# Fitting a nanobody to the loops of an iron-sulfur protein

A cysteine, set in a loop between a glutamate and a glycine, is the landmark of this binding site. It belongs to a bacterial 2Fe-2S iron-sulfur cluster binding domain-containing protein, and the binder is a nanobody of 125 residues. The structures and binding effects described here all come from computation, and none has been measured.

Target sequence: MADDTIQLEVDLDGAHHTLACGRNEPLLTAMLRLGLKAPHSCRMGECGTCMCTLLEGKVHLRNNEVLDPDDLAQGWILACQAIADTPTVKVKFPD

Starting nanobody: QVQLVESGGGSVQAGGSLRLSCAASGQTSSILTIGWFRQAPGKEREGVAALGTLTRRTYYADSVKGRFTVSLDNAKNTVYLQMNSLKPEDTALYYCAASLFYLKYRFDPSRYNYWGQGTQVTVSA

Computed backbone of the complex, before any changes:
Amino acid sequence: MADDTIQLEVDLDGAHHTLACGRNEPLLTAMLRLGLKAPHSCRMGECGTCMCTLLEGKVHLRNNEVLDPDDLAQGWILACQAIADTPTVKVKFPD
Amino acid sequence: QVQLVESGGGSVQAGGSLRLSCAASGQTSSILTIGWFRQAPGKEREGVAALGTLTRRTYYADSVKGRFTVSLDNAKNTVYLQMNSLKPEDTALYYCAASLFYLKYRFDPSRYNYWGQGTQVTVSA
Repeated sequence: MADDTIQLEVDLDGAHHTLACGRNEPLLTAMLRLGLKAPHSCRMGECGTCMCTLLEGKVHLRNNEVLDPDDLAQGWILACQAIADTPTVKVKFPD
Repeated sequence: QVQLVESGGGSVQAGGSLRLSCAASGQTSSILTIGWFRQAPGKEREGVAALGTLTRRTYYADSVKGRFTVSLDNAKNTVYLQMNSLKPEDTALYYCAASLFYLKYRFDPSRYNYWGQGTQVTVSA
């Protein structure tokens, strides 16, 4: 069971959460499945509502129609499209 | 539901400056882009400036680049358009608008969900 998951840490609204996230599960999907009220709308990489910053670990985005290279270089990701590439990933949603 | 109210318009001579304000109220947390548009008589509404609310990144139409600056005061839920070196061609009704999309459609007025009523800017020669 645990071998197919990564540790996802989420800073949301001043609170810190630690969640198990599937290795092929978008970070947002894990958050919503476990009851976090993370911001989202389209869930397709097209709007930007799920934007958050990557503080630790690496991810890749399945689809990204809104973040440009400068946004990505500053650590912005789309939680709805992000797949963890490391055993631990930490993200922070804007206040 | 978001409400936007522009202020700060007026008359100035060419070379002058004005600062427009756009006060936002209501459920503003979903807004990802604030844009300024303008419409002169007989012309289509055109995008002037845009700001991404989360990243604070800004974009400008070529006709105003270097003269106009858009900024956000998050504590006041207010976006400003500082307009310097004004020209008669800048004369228009200026609108602020809010979008649920991050910057991709920043100068397409059909992609903005909420609009202010506009504030007039008149620049005399």

Residues are numbered sequentially along each chain, without an antibody numbering scheme. On the target, the cysteine is Cys47, followed by Gly48. The site also includes the strand residues Met51 and Trp76, nearby Pro94, and an acidic stretch from Glu65 to Asp71. The nanobody meets them with its binding loops, CDR1, CDR2 and CDR3. Each mutant is built from the best design so far, the incumbent, and compared with it.

## The cysteine loop and the tryptophan

What happens when F101L puts leucine in place of a CDR3 phenylalanine? Predicted affinity rises, and this mutant becomes the incumbent. The binder's Phe101 rests against the target's Cys47, and Leu101 does the same. The smaller side chain may fit the loop more comfortably while staying nonpolar, though the unchanged contact does not explain the gain.

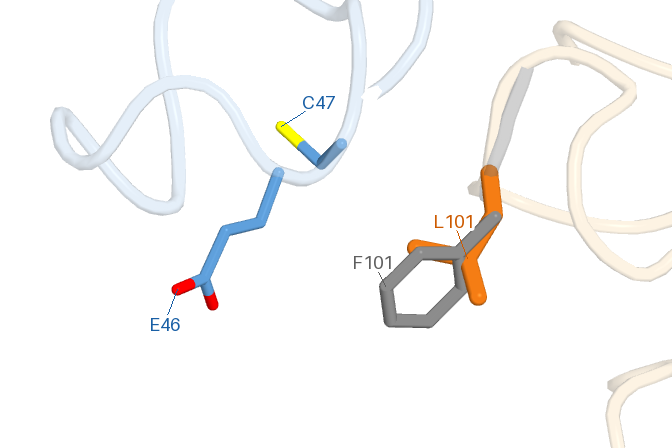
The F101L replacement beside target Glu46 and Cys47, with the old side chain gray, the new one orange and the target's residues blue. These views use one predicted model apiece and draw its polar contacts as dashes; a bond that most other predictions lack is treated as absent in the text.

Can CDR2 take the replacement T55I? It is predicted to be severely damaging. The binder's Thr55 lies against the target's Trp76, but with isoleucine the complex can no longer be modelled with confidence. Isoleucine might seem a natural partner for an aromatic ring, yet it adds bulk and removes a hydroxyl, and either could be the trouble.

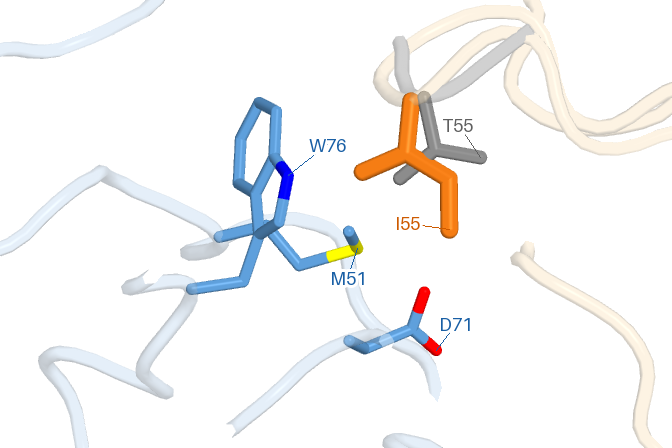
The T55I mutant laid onto the earlier design's pose, with target Met51, Asp71 and Trp76.

What about L32I, which exchanges one isomer for another in CDR1? The mutant is expected to be a far weaker binder. Leu32 nestles against the target's Gly48, whereas the Ile32 design finds no reliable placement. Glycine has no side chain, so a partner must fit against its backbone, and a branch nearer the binder's own main chain may spoil that fit.

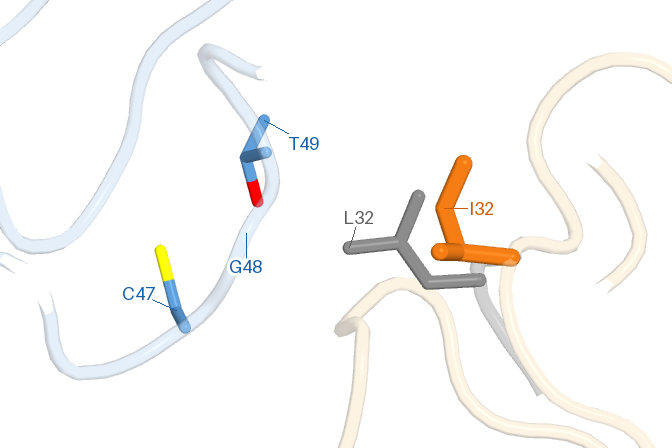
Binder replacement L32I next to target Cys47, Gly48 and Thr49.

How does Y102I, in CDR3, fare? Predicted affinity falls steeply. The binder's Tyr102 makes a backbone-to-backbone hydrogen bond with the target's Cys47, lies against Met51, Val66, Leu67 and Asp71, and also hydrogen bonds to Asp71. With isoleucine, no dependable complex emerges, plausibly because it has neither tyrosine's reach nor its polar tip.

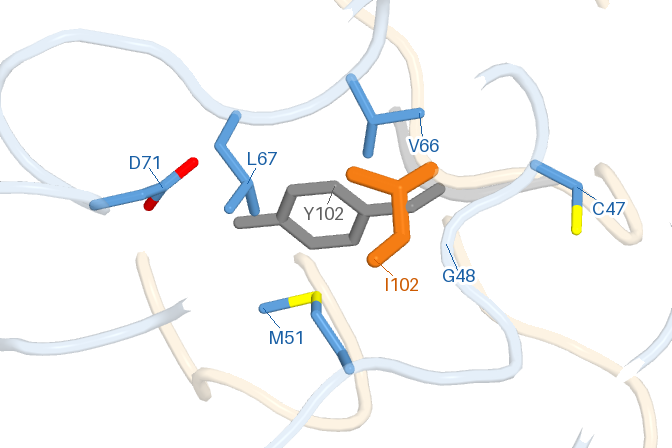
Y102I among target Cys47, Gly48, Met51, Val66, Leu67 and Asp71.

What does a larger side chain do in CDR1, as in L32Y? It is expected to reduce affinity greatly. Leucine's contact with the target's Gly48 gives way to an uncertain binding arrangement. A rigid ring may be too much for a position that sits so close to the target's backbone.

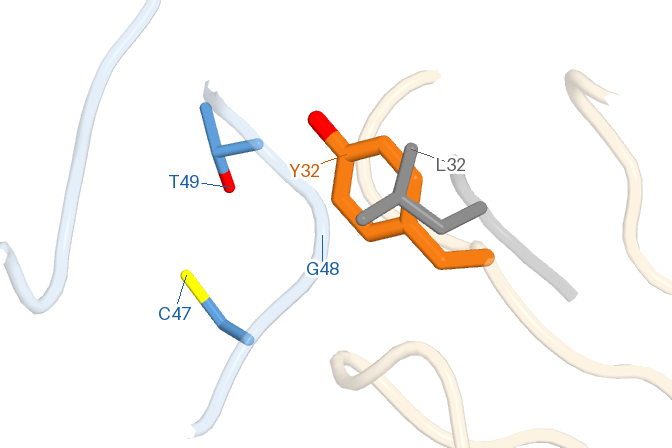
L32Y beside the target's Cys47, Gly48 and Thr49.

Does leucine suit the CDR3 tyrosine's position, in Y102L? This replacement is predicted to be very harmful. Where Tyr102 spans the target from Cys47 to Asp71, the leucine mutant cannot be placed convincingly. Two aliphatic residues with different branching now give the same result, which suggests that nonpolar character alone is insufficient.

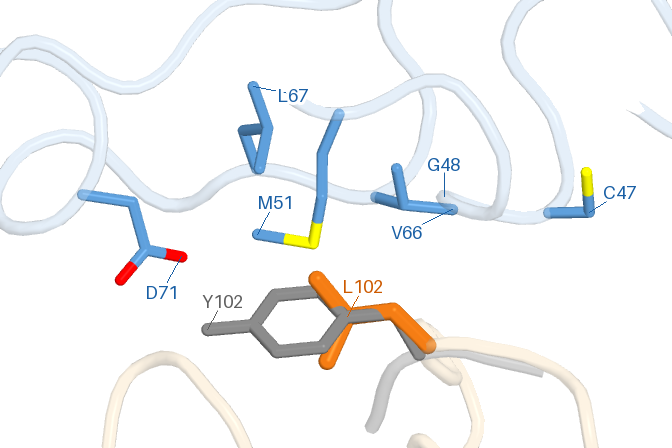
Y102L with target Cys47, Gly48, Met51, Val66, Leu67 and Asp71.

What if L101N makes the newly installed leucine polar? Predicted affinity falls, so leucine stays. Asn101 still touches the target's Cys47, but the interface changes elsewhere. The binder's Tyr59 loses its hydrogen bond to target Asp68, Lys104 loses its salt bridge to target Glu65, and the binder's Arg106 forms a new one with Asp68. Asparagine is close to leucine in size, so the likely lesson is that this spot prefers a nonpolar surface.

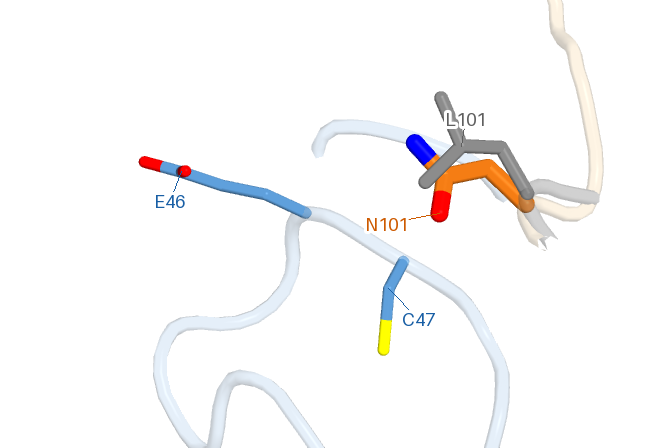
L101N next to target Glu46 and Cys47.

How does the neighboring CDR3 position respond to L100I? The mutant is expected to be a weaker binder. Leu100 only grazes the target's Cys47 and Thr49, and Ile100 keeps just the light touch on Cys47. Again the binder's Tyr59 and Lys104 lose their links to Asp68 and Glu65, while Arg106 pairs with Asp68. These distant effects hint that Leu100 helps to shape CDR3.

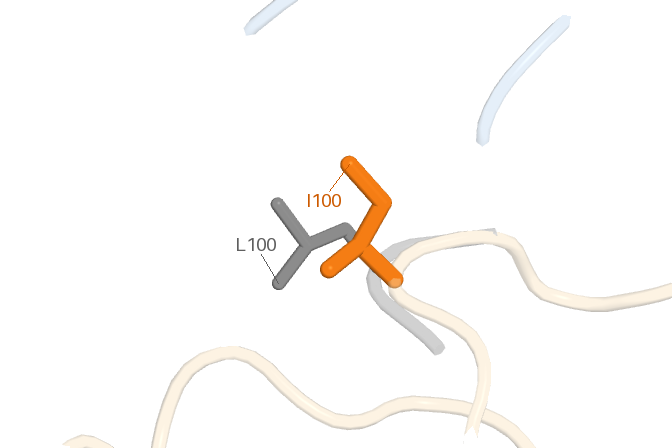
The binder's L100I replacement, with no target residue close enough to be drawn.

## The aspartates and their nonpolar neighbors

What comes of reversing a charge in CDR2 with R57E? The replacement is expected to reduce affinity sharply. The binder's Arg57 forms salt bridges with the target's Asp68, Asp70 and Asp71, and the glutamate version yields no trustworthy complex. Repulsion is the natural inference, since a negative side chain would face an already negative patch.

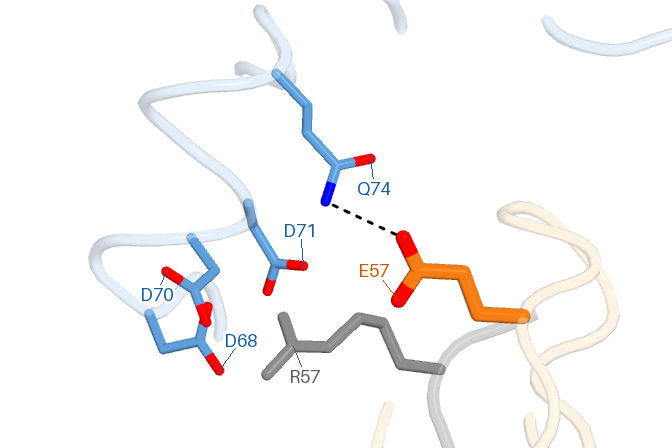
R57E facing target Asp68, Asp70, Asp71 and Gln74.

Is a small polar residue an option in CDR2, by way of L54S? It is predicted to be highly damaging. In the incumbent, Leu54 fits against the target's Met51, Trp76 and Pro94, whereas serine merely brushes the last two. The binder's Tyr59 hydrogen bond to Asp68 and its Lys104 salt bridge to Glu65 also disappear. Serine is probably too short and too polar to cover this hydrophobic surface.

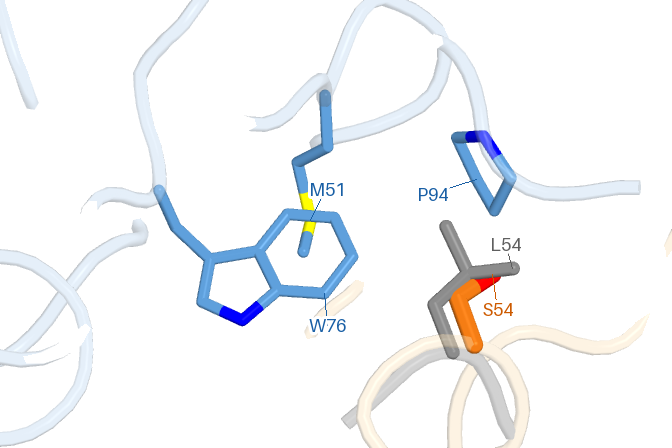
L54S beside target Met51, Trp76 and Pro94.

What happens when Y102F keeps the CDR3 ring and removes only its hydroxyl? Predicted affinity drops a long way. Despite the small chemical change, the model no longer settles on a credible complex. This points to the hydroxyl, and presumably the hydrogen bond to the target's Asp71, as a key part of Tyr102's contribution. The isoleucine and leucine versions lack that group too.

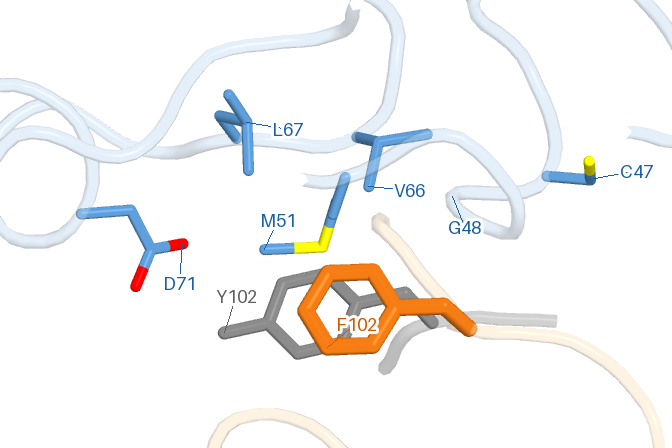
Y102F surrounded by target Cys47, Gly48, Met51, Val66, Leu67 and Asp71.

And if R57K trades one positive residue for another? This is expected to enhance affinity, and the mutant takes over as incumbent, with Leu101 retained. The binder's Lys57 makes the same salt bridges as arginine, to the target's Asp68, Asp70 and Asp71. Its compact charged tip may sit better among the carboxylates, but the contacts alone do not separate the two.

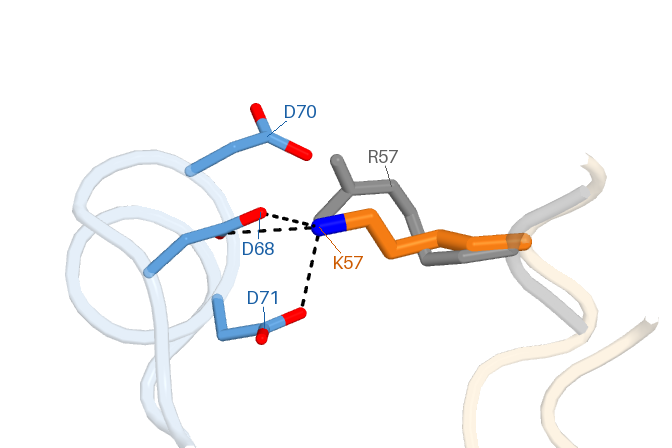
R57K facing target Asp68, Asp70 and Asp71.

## Around the glycine, the glutamate and CDR3

How does a long, flexible side chain do in CDR1, with L32K? The replacement is predicted to be very harmful. Leu32's fit against the target's Gly48 is exchanged for a complex too uncertain to interpret. Burying a charge there could be costly, but isoleucine and tyrosine also fare badly, so the common thread seems to be the loss of leucine's particular shape.

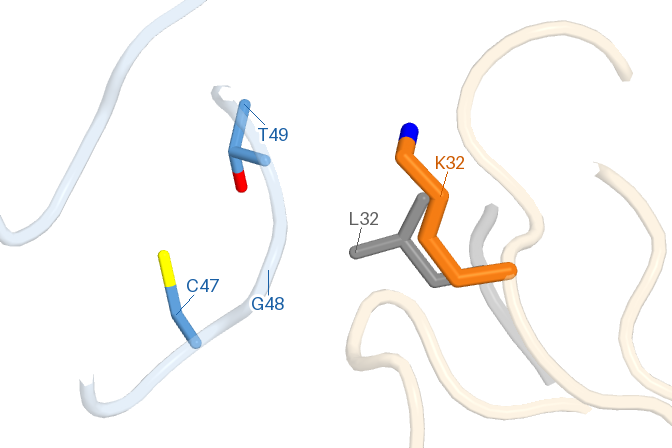
L32K near target Cys47, Gly48 and Thr49.

What does K104R, a charge-preserving replacement in CDR3, bring? The mutant is expected to be a much weaker binder. Lys104 forms a salt bridge with the target's Glu65, whereas Arg104 lies against Val66 instead. The binder's Arg106 gains a salt bridge to Asp68, evidently without making up the difference. Arginine's longer, broader end may be unable to take up the position that lysine uses.

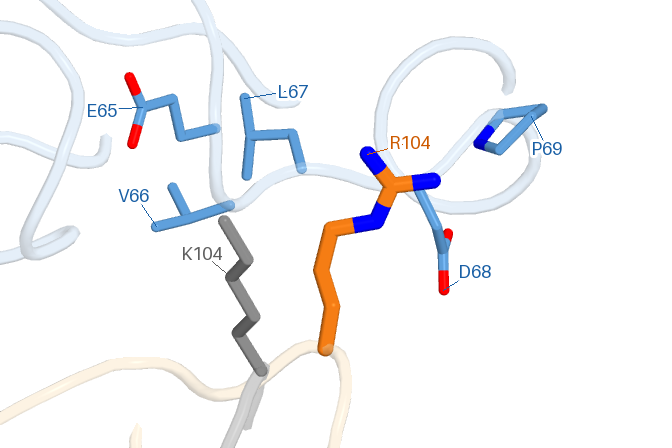
K104R alongside target Glu65, Val66, Leu67, Asp68 and Pro69.

Can a CDR3 leucine be trimmed to alanine, as in L100A? Predicted affinity falls heavily. Leucine's faint contact with the target's Thr49 goes, the one with Cys47 remains, and the binder's Arg106 again pairs with Asp68. Such small changes hardly account for so large a loss. Together with the isoleucine result, it suggests that Leu100 supports the loop's conformation.

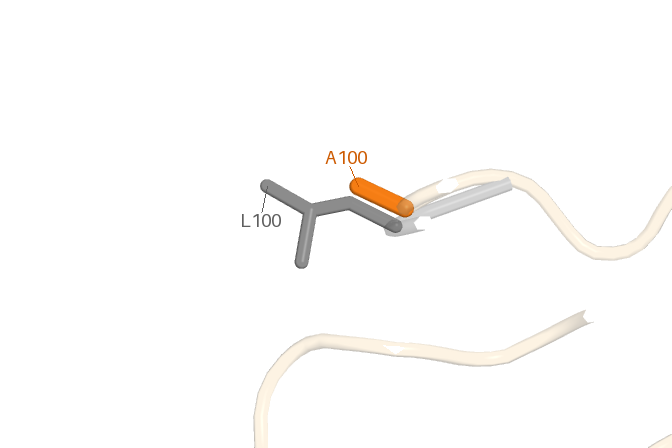
The binder's L100A replacement, with no target residue near enough to appear.

How does Y102I behave now that the incumbent carries Lys57? Once more it is predicted to be severely damaging. Tyr102's hydrogen bonds to the target's Cys47 and Asp71, and its contacts with Met51, Val66 and Leu67, give way to a complex with no reliable geometry. The CDR2 replacement does not appear to relieve the dependence on tyrosine.

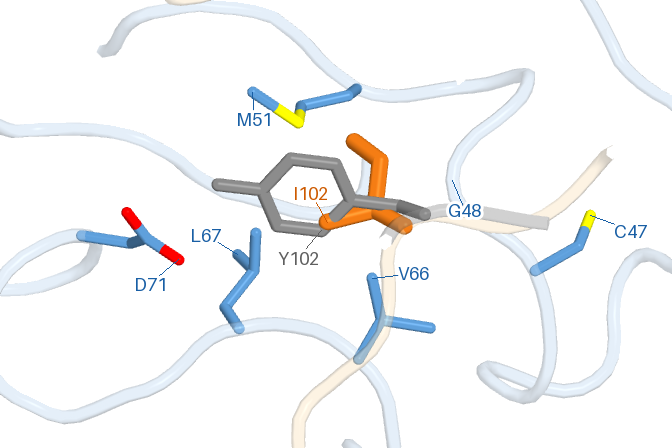
Y102I in the Lys57 design, with target Cys47, Gly48, Met51, Val66, Leu67 and Asp71.

## What this target wants

The best design overall is R57K/F101L. It has a confidently modelled interface and is expected to be a much stronger binder than the starting nanobody.

Final nanobody: QVQLVESGGGSVQAGGSLRLSCAASGQTSSILTIGWFRQAPGKEREGVAALGTLTRKTYYADSVKGRFTVSLDNAKNTVYLQMNSLKPEDTALYYCAASLLYLKYRFDPSRYNYWGQGTQVTVSA

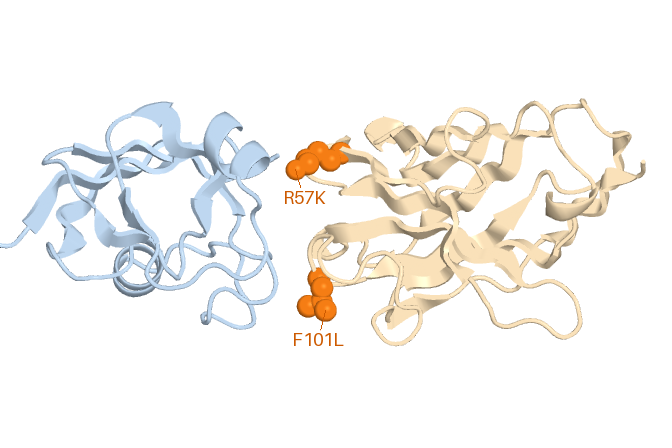
The whole final complex, with the target pale blue, the binder pale orange and the side chains changed by R57K/F101L as orange spheres.

The predictions favor a tyrosine at binder position 102, whose backbone bonds to the target's Cys47 while its side chain reaches across Met51, Val66 and Leu67 to Asp71. On the acidic stretch they favor lysine over arginine, both at position 57, facing Asp68, Asp70 and Asp71, and at position 104, facing Glu65.

For the nonpolar contacts, they favor leucine at binder positions 32, against Gly48, 54, against Met51 and Pro94, and 101, against Cys47. Leucine is also preferred at position 100, despite little direct contact, and threonine is preferred to isoleucine at position 55, beside the target's Trp76.

The predictions argue against a negative charge facing the aspartates, against small or polar stand-ins for the leucines, and against removing the tyrosine's hydroxyl. They also caution against reading a new salt bridge as progress, since the one from the binder's Arg106 appears only in mutants with lower predicted affinity. Even close chemical relatives need checking here, because the computed interface seems to depend on shape as well as charge and polarity.